Scientist: The target is a transcriptional regulator from Betaproteobacteria, with this sequence: MKRPERERRTLPPDTSTPESVQLDVVEIGARIKRARAALGLTQDALAVLAGSPSKRGIQENESGNTMPGGQIIGTLVCAGVNANWLLTGEGSMLLAELQAATPTAPFETARLQLALEAVEEGLAATSRTMPPDKKAELILAVYDLLDDVDATSKGKILRLVKLAA

The starting minibinder is: SNDDDDHTPEEAAALLGFFKRMLAIFQLFLRVVTRYIAQLENSPDAGSPEVQDDIAWYRRVRDRAKRQIRLQRIRIKAYQ

Folding the sequences together gives this model.
């Protein structure tokens, strides 16, 4: 990694005028990998989305061998990745419009239990049945639509499940 | 390195189908929750704190459904 020209900007020994930025190519690569995984994309899938002929450039970026180019950065930004976080580690990985859609938080057992209960009770209340694979997809969808779980959450989400069934 | 999450063609096709089915589910929930919010907003007791709390809660669900729809569309585009 090459040092920037911060001495040319004549900061007295880094105390009063902040100008030097050193981007960490290894950490940027790690953050690309995290962002790609959060979007549910393989390296090949990200390459397709970016219009790249192969995943090789992404492999080199993620391993920390090369700084990512503007096309990869831009593709991730258009997909909802926060460029400030991607380049510097500052802030959230995802822009606010995708934070709830992409599971960056730990798995929440209480939220899953609520999703299971709401789907089972909603299907029962509407006299509907569903093959196990479709029921699982509905449970996953309800899990992803839930926020913080409290005592009032079940009645509210159950109403939506009943209306959707 | 080769520690990425590449899929076989069969796995990729299965994921594409899954993303399309998830998109359809989120679109259904978006329609349903949007209608229900409108019903609450037009109810005689819409001014009550309880109904306003419900409206706010359902608006968060609606916003989450929109984000999920965008995410599934990105995934679908990447796996086509």
């Amino acid at each position: 990694m090459k040092r920037p020209e911060r001495e040319r900007r004549t900061l007295p020994p880094d105390t009063s005028t902040p100008e030097s930025v050193q981007l960490d190519v290894v950490e940027i690569g790690a953050r690309i990998k995290r962002a790609r995984a959060a979007l549910g994309l393989t390296q090949d899938a990200l390459a397709v989305l970016a219009g790249s002929p192969s995943k090789r450039g992404i492999q080199e970026n993620e391993s920390g061998n090369t700084m990512p180019g503007g096309q990869i950065i831009g593709t991730l930004v258009c997909a909802g990745v926060n460029a400030n976080w991607l380049l510097t580690g500052e802030g959230s990985m995802l822009l606010a419009e995708l934070q709830a859609a992409t599971p960056t938080a730990p798995f929440e057992t209480a939220r899953l239990q609520l999703a299971l209960e709401a789907v089972e009770e909603g299907l029962a209340a509407t006299s509907r049945t569903m093959p196990p694979d479709k029921k699982a997809e509905l449970i996953l969808a309800v899990y992803d639509l839930l926020d913080d779980v409290d005592a009032t959450s079940k009645g509210k989400i159950l109403r939506l499940v009943k209306l959707a069934a | 390195s080769n520690d990425d999450d590449d899929h076989t063609p069969e796995e990729a096709a299965a994921l594409l189908g899954f993303f399309k089915r998830m998109l359809a589910i989120f679109q259904l929930f978006l329609r349903v929750v949007t209608r229900y919010i409108a019903q609450l907003e037009n109810s005689p007791d819409a001014g009550s704190p309880e109904v306003q709390d419900d409206i706010a809660w359902y608006r968060r669900v609606r916003d989450r459904a929109k984000r999920q729809i965008r995410l599934q569309r990105i995934r679908i585009k990447a796996y086509q």

All structures and binding effects here are computed, and none has been checked by experiment.

What does the binder substitution Y58I do?

Colleague: Computed binding holds steady, so the starting design remains our reference, the best so far. Tyr58 lies against the target's Lys156 and Leu160 and hydrogen-bonds to the Lys156 backbone. Isoleucine loses all this, but the binder's Tyr36 and Trp57 now reach Leu160, and its Asp54 pairs with target Arg159, which may compensate.

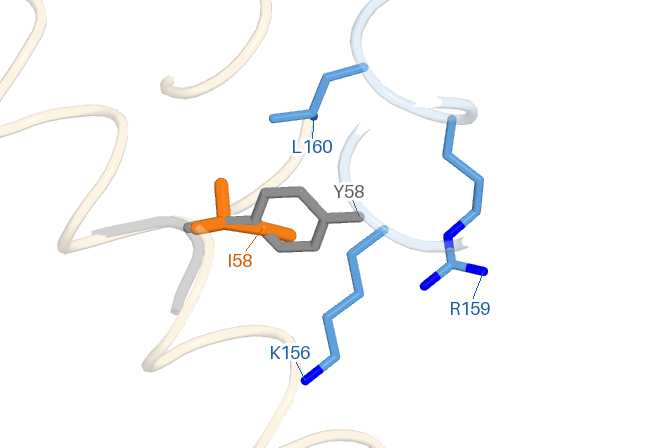
Y58I, with the old side chain in gray, the new one in orange, and target Lys156, Arg159 and Leu160 in blue. Throughout, dashed lines are the polar contacts of just the one model drawn; the text goes by what most predictions agree on, which may be fewer bonds.

Scientist: And D4N, in the binder's opening loop?

Colleague: It is expected to neither help nor hurt, and the reference stays. Asparagine gives up the negative charge and the contact with target Gln43, so both seem dispensable.

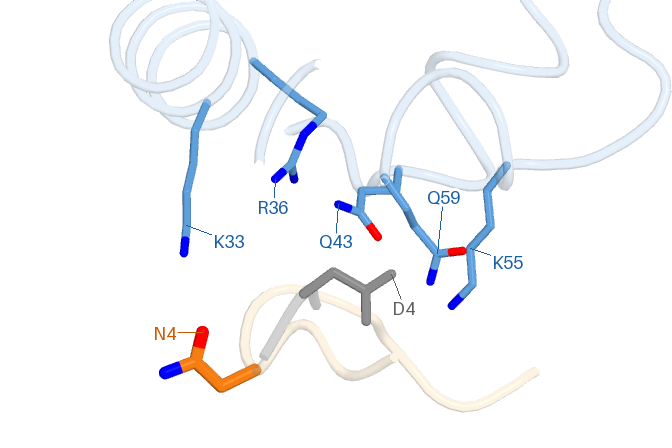
D4N near target Lys33, Gln43 and Lys55.

Scientist: What about Y58Q, R64Y and R67E together, in the second helix?

Colleague: Computed binding goes down sharply, and the set is dropped. In the reference, Tyr58 meets target Lys156, Arg64 forms a salt bridge with target Asp147, and Arg67 hydrogen-bonds to the backbone of target Glu97. The variant cannot be placed reliably, so its contacts are unknown. Losing positive charges and adding a negative one near these acids may be costly, but no single substitution can be blamed.

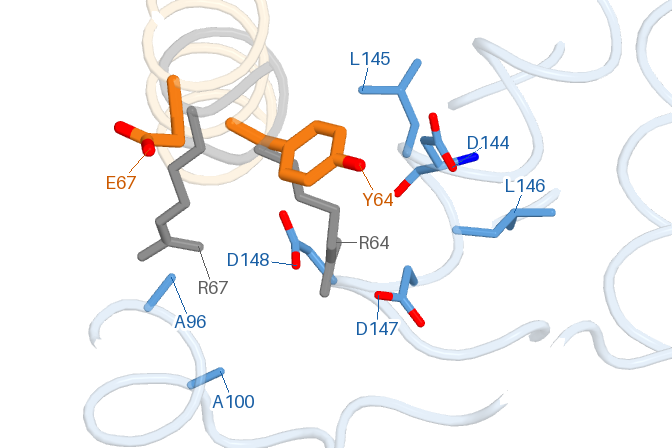
R64Y and R67E with target Ala100, Asp144, Leu145 and Asp147.

Scientist: How do D6Q, F19N and V61A fare?

Colleague: The modelled interaction is about as strong as before, so none is kept. Gln6 removes both a likely repulsion from target Asp44 and a salt bridge to target Lys55, perhaps an even trade. Asn19 loses only a glancing contact with target Gly40, while Ala61 leaves target Leu160 and just grazes Leu145.

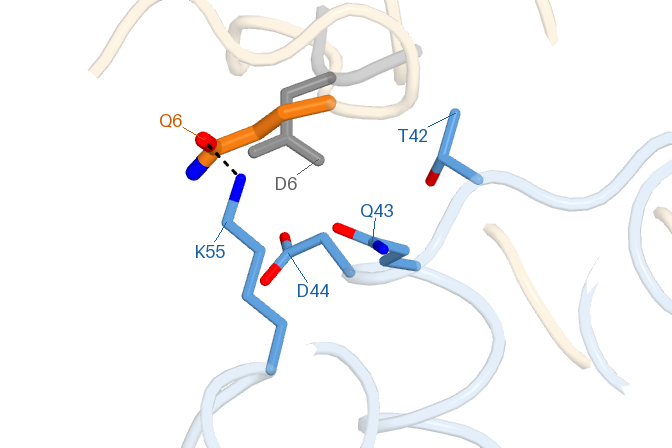
D6Q near target Asp44 and Lys55.

Scientist: What comes of F19A, R64K and A65L?

Colleague: Predicted binding is essentially unchanged, and the reference stands. Lys64 preserves arginine's salt bridge to target Asp147, though it sits near the target's positive Arg111. Leu65 rests more fully on target Leu145 than alanine does, and Ala19 has little contact to lose. Elsewhere, binder Phe29 and Tyr58 slip off target Leu160, possibly offsetting any gain.

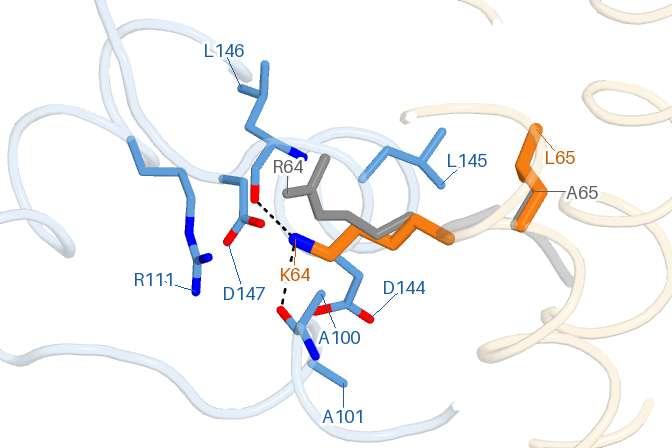
R64K and A65L beside target Arg111, Leu145 and Asp147.

Scientist: And F26V, in the first helix?

Colleague: Computed binding stays level, so Phe26 remains. Its ring covers target Ala141, Asp144 and Leu145, whereas the shorter valine only brushes Ala141 and Leu145. The contacts don't explain why that loss is tolerated.

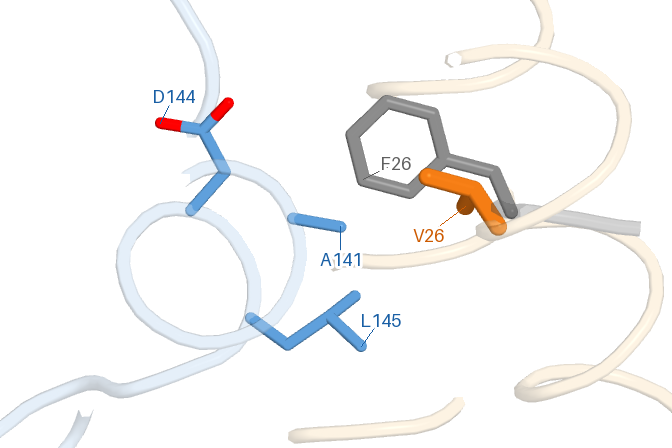
F26V facing target Ala141, Asp144 and Leu145.

Scientist: What happens with V61W?

Colleague: It is expected to be a comparable binder and is not carried forward. Valine touches target Leu160, while tryptophan also spreads over the nonpolar Val142, Leu145 and Ile157. However, binder Phe29 loses target Val161 and Ala164, so the added bulk may simply redistribute the packing.

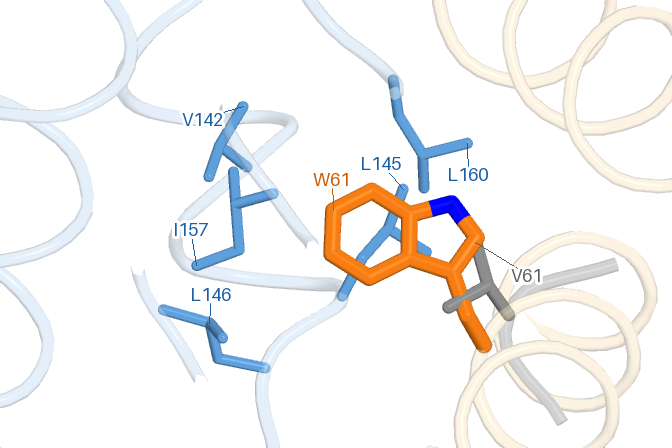
V61W among target Val142, Leu145, Ile157 and Leu160.

Scientist: What does R21K do?

Colleague: The modelled interaction hardly shifts, leaving the reference as it is. Lysine keeps arginine's salt bridge to target Glu137, suggesting that either long, positive side chain serves here.

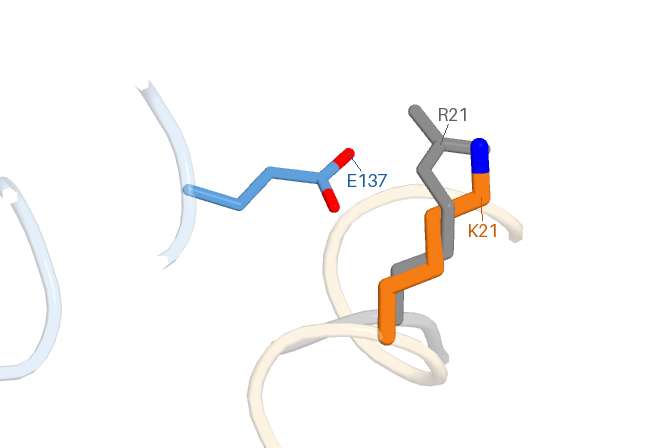
R21K beside target Glu137.

Scientist: How about F18M?

Colleague: No real change in binding is predicted, and Phe18 stays. It lies against target Glu137 and Leu140. The slimmer methionine retains only Glu137, so the Leu140 contact appears to add little.

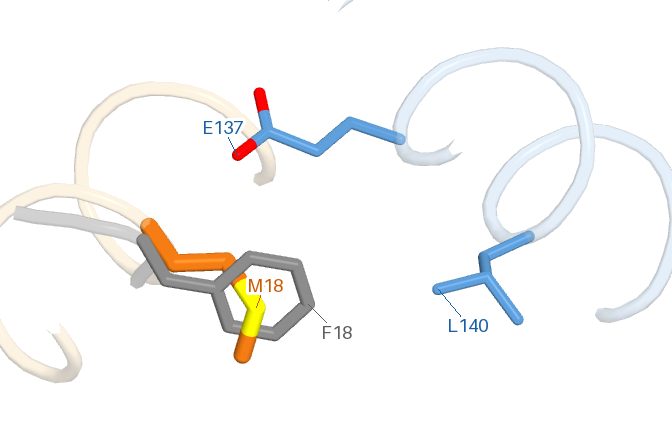
F18M with target Glu137 and Leu140.

Scientist: The next step combines V33Y, A65V and A78W. What is the result?

Colleague: The combination is predicted to diminish binding and is set aside. Tyr33 keeps valine's contact with target Leu160, and Val65 meets target Leu145 more fully. Ala78 nestles against target Ala45 and Leu49; tryptophan leaves Leu49, reaches Asp44 and Val48, and hydrogen-bonds to Thr42. Binder Ile25 and Phe26 also lose some packing. The larger side chains may disturb the fit, though their effects can't be separated.

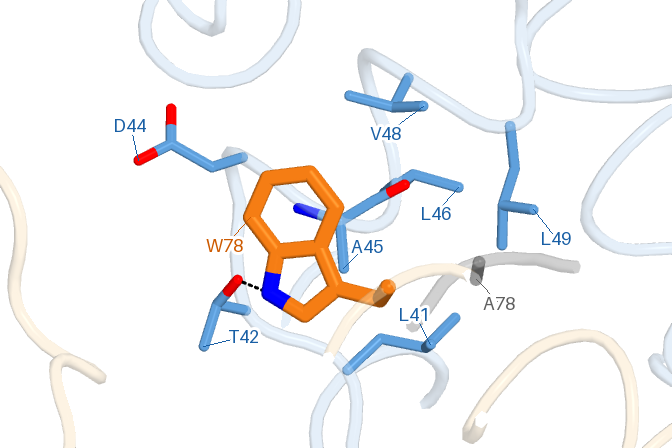
A78W with target Thr42, Asp44, Ala45, Val48 and Leu49.

Scientist: And L28Q, I74L and K77A?

Colleague: Computed binding is much the same, so the reference holds. Gln28 still touches target Ala164. Leu74 keeps target Ala79 and adds Leu41 and Leu49, while Ala77 largely gives up lysine's contact with Leu49. With some packing also lost around target Glu97, Ala100 and Ala101, gains and losses may cancel.

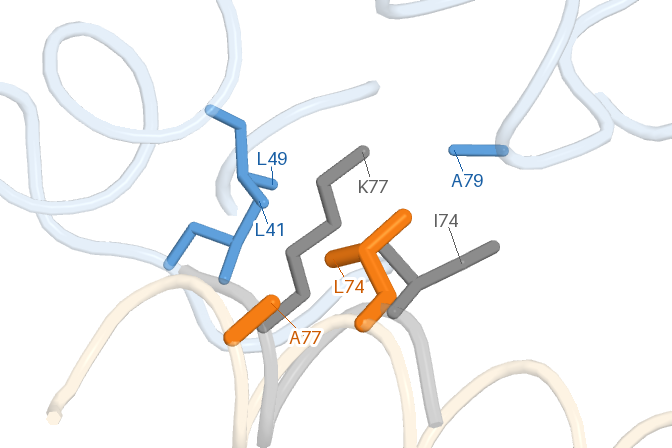
I74L and K77A near target Leu41, Leu49 and Ala79.

Scientist: What of L28F, R64M and Q68I?

Colleague: Their net effect on binding is predicted to be neutral, and none is adopted. Phe28 stays on target Ala164. Met64 still lies along target Leu145 and Asp147, without arginine's hydrogen bond or salt bridge. Ile68 keeps target Asp144 but loses glutamine's hydrogen bond to the Ala101 backbone. These polar links seem replaceable, although a new salt bridge from binder Asp53 to target Lys156 may mask a cost.

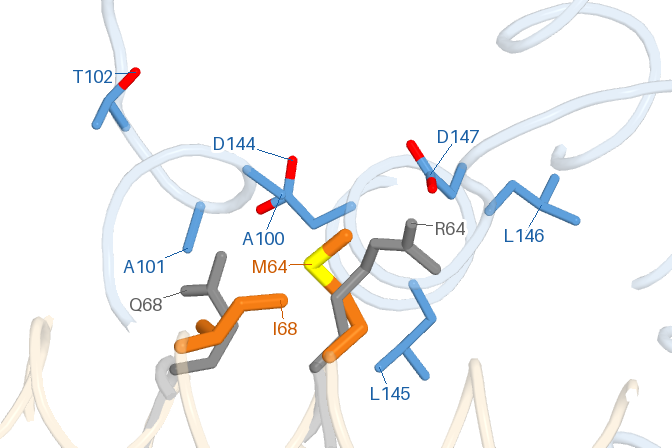
R64M and Q68I beside target Ala101, Asp144, Leu145 and Asp147.

Scientist: Back in the opening loop, what does H7L do?

Colleague: Computed binding goes up, and this design becomes the reference. Histidine and leucine both rest on target Thr42, while binder Gln68 and Leu71 lose their packing against target Ala101. A nonpolar side chain may better suit threonine's methyl group, but the contacts alone don't explain the gain.

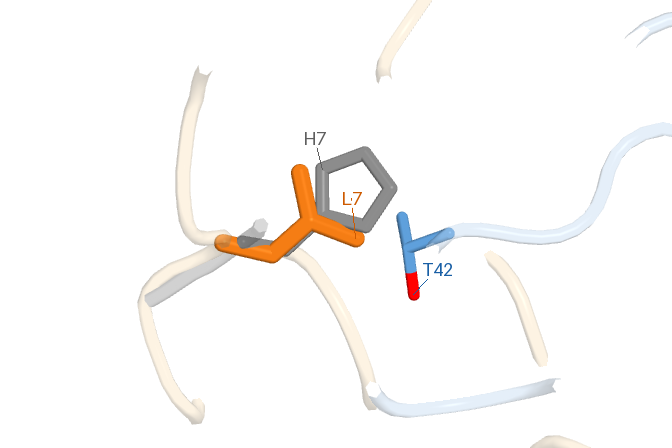
H7L beside target Thr42.

Scientist: What happens on adding R35N, R67G and Q68F?

Colleague: The modelled interaction gets stronger, so all three join Leu7 in the reference. Position 35 has no lasting target contact either way. Gly67 only skims target Glu97 and Leu98, where arginine lies closely. Phe68 keeps glutamine's contact with target Asp144 and regains Ala101. Its broad ring may cover that surface better, but the credit belongs to the set.

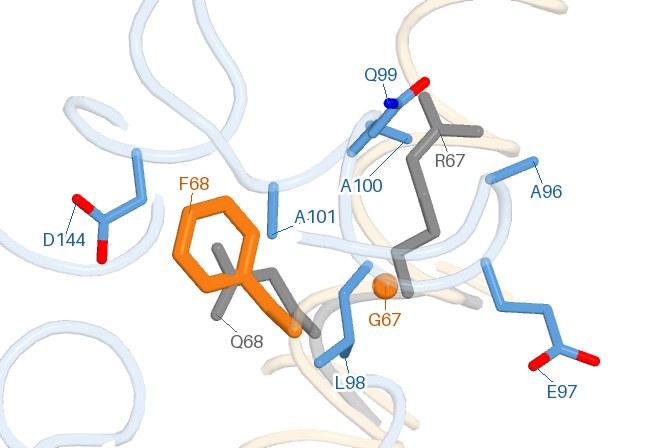
R67G and Q68F with target Glu97, Leu98, Ala101 and Asp144.

Scientist: How does L71H compare?

Colleague: It is expected to be a weaker binder, so Leu71 stays. Leucine sits against target Leu39. Histidine instead meets target Leu98 and hydrogen-bonds to the Ala101 backbone. That bond probably fails to repay the lost leucine pairing and the cost of taking a polar ring out of water.

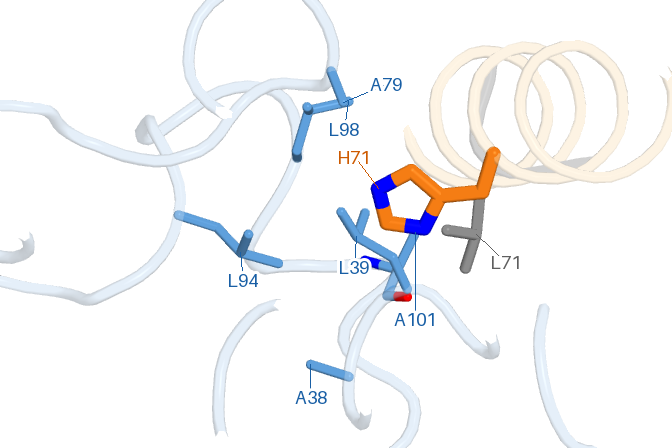
L71H among target Leu39, Leu98 and Ala101.

Scientist: And A78S?

Colleague: Computed binding goes down steeply, and Ala78 is retained. Serine keeps target Ala45 but loses Leu49, and the neighbouring binder Tyr79 loses its hydrogen bond to the backbone of target Gly40. A hydroxyl seems poorly suited to this nonpolar spot. The earlier Trp78 variant also loses Leu49, consistent with a site that prefers something both small and nonpolar.

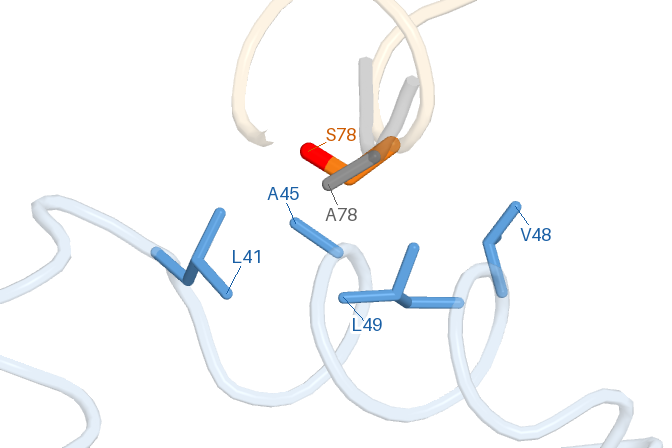
A78S facing target Ala45 and Leu49.

Scientist: What about I25N?

Colleague: Predicted binding barely moves, and the reference is unchanged. Isoleucine lies across target Glu137, Leu138 and Ala141. Asparagine exchanges that packing for a hydrogen bond to the Glu137 backbone, which may make up the difference.

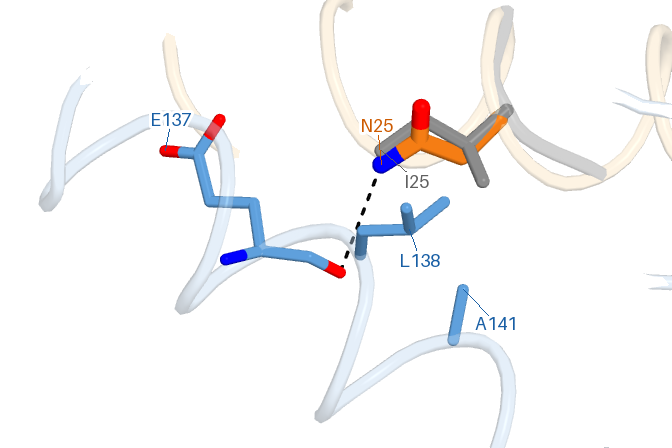
I25N near target Glu137, Leu138 and Ala141.

Scientist: Which design is best overall?

Colleague: The one carrying H7L, R35N, R67G and Q68F, which is expected to be a far stronger binder than the start: SNDDDDLTPEEAAALLGFFKRMLAIFQLFLRVVTNYIAQLENSPDAGSPEVQDDIAWYRRVRDRAKGFIRLQRIRIKAYQ

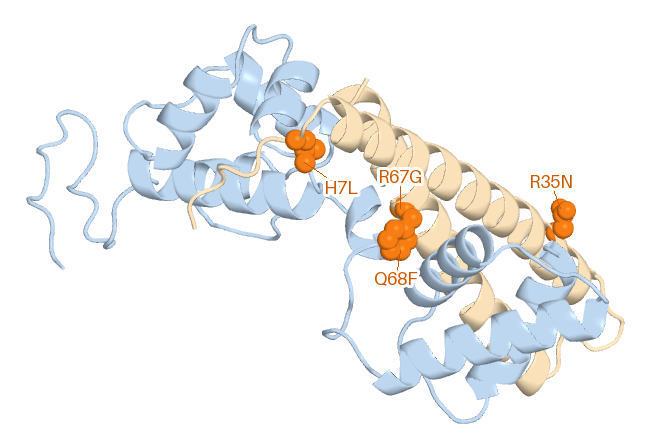
The final complex, with the target in pale blue, the binder in pale orange, and H7L, R35N, R67G and Q68F as orange spheres.

Scientist: So what does this target want from a binder?

Colleague: The predictions most clearly favor well-fitted nonpolar side chains: alanine at binder position 78 against target Ala45 and Leu49, leucine at 71 against target Leu39, and leucine at 7 against target Thr42. Phe68, beside target Ala101 and Asp144, is favored in company with Asn35 and Gly67.

The modelled interface also rests on binder Phe29 and Trp57, over the nonpolar surface around target Leu145, Ile157 and Leu160, and on binder Tyr79, which hydrogen-bonds to the target's backbone. The binder's Arg21, Asp54 and Arg70 pair with target Glu137, Lys156 and Glu97, respectively. Of these binder residues only Arg21 is varied, and lysine does as well.

Binder positions 18, 25, 26, 58 and 61 each tolerate a substitution, and extra contacts alone need not raise computed binding. The predictions argue against polar replacements at 71 and especially 78, against enlarging 33, 65 and 78 together, and against combining Y58Q, R64Y and R67E.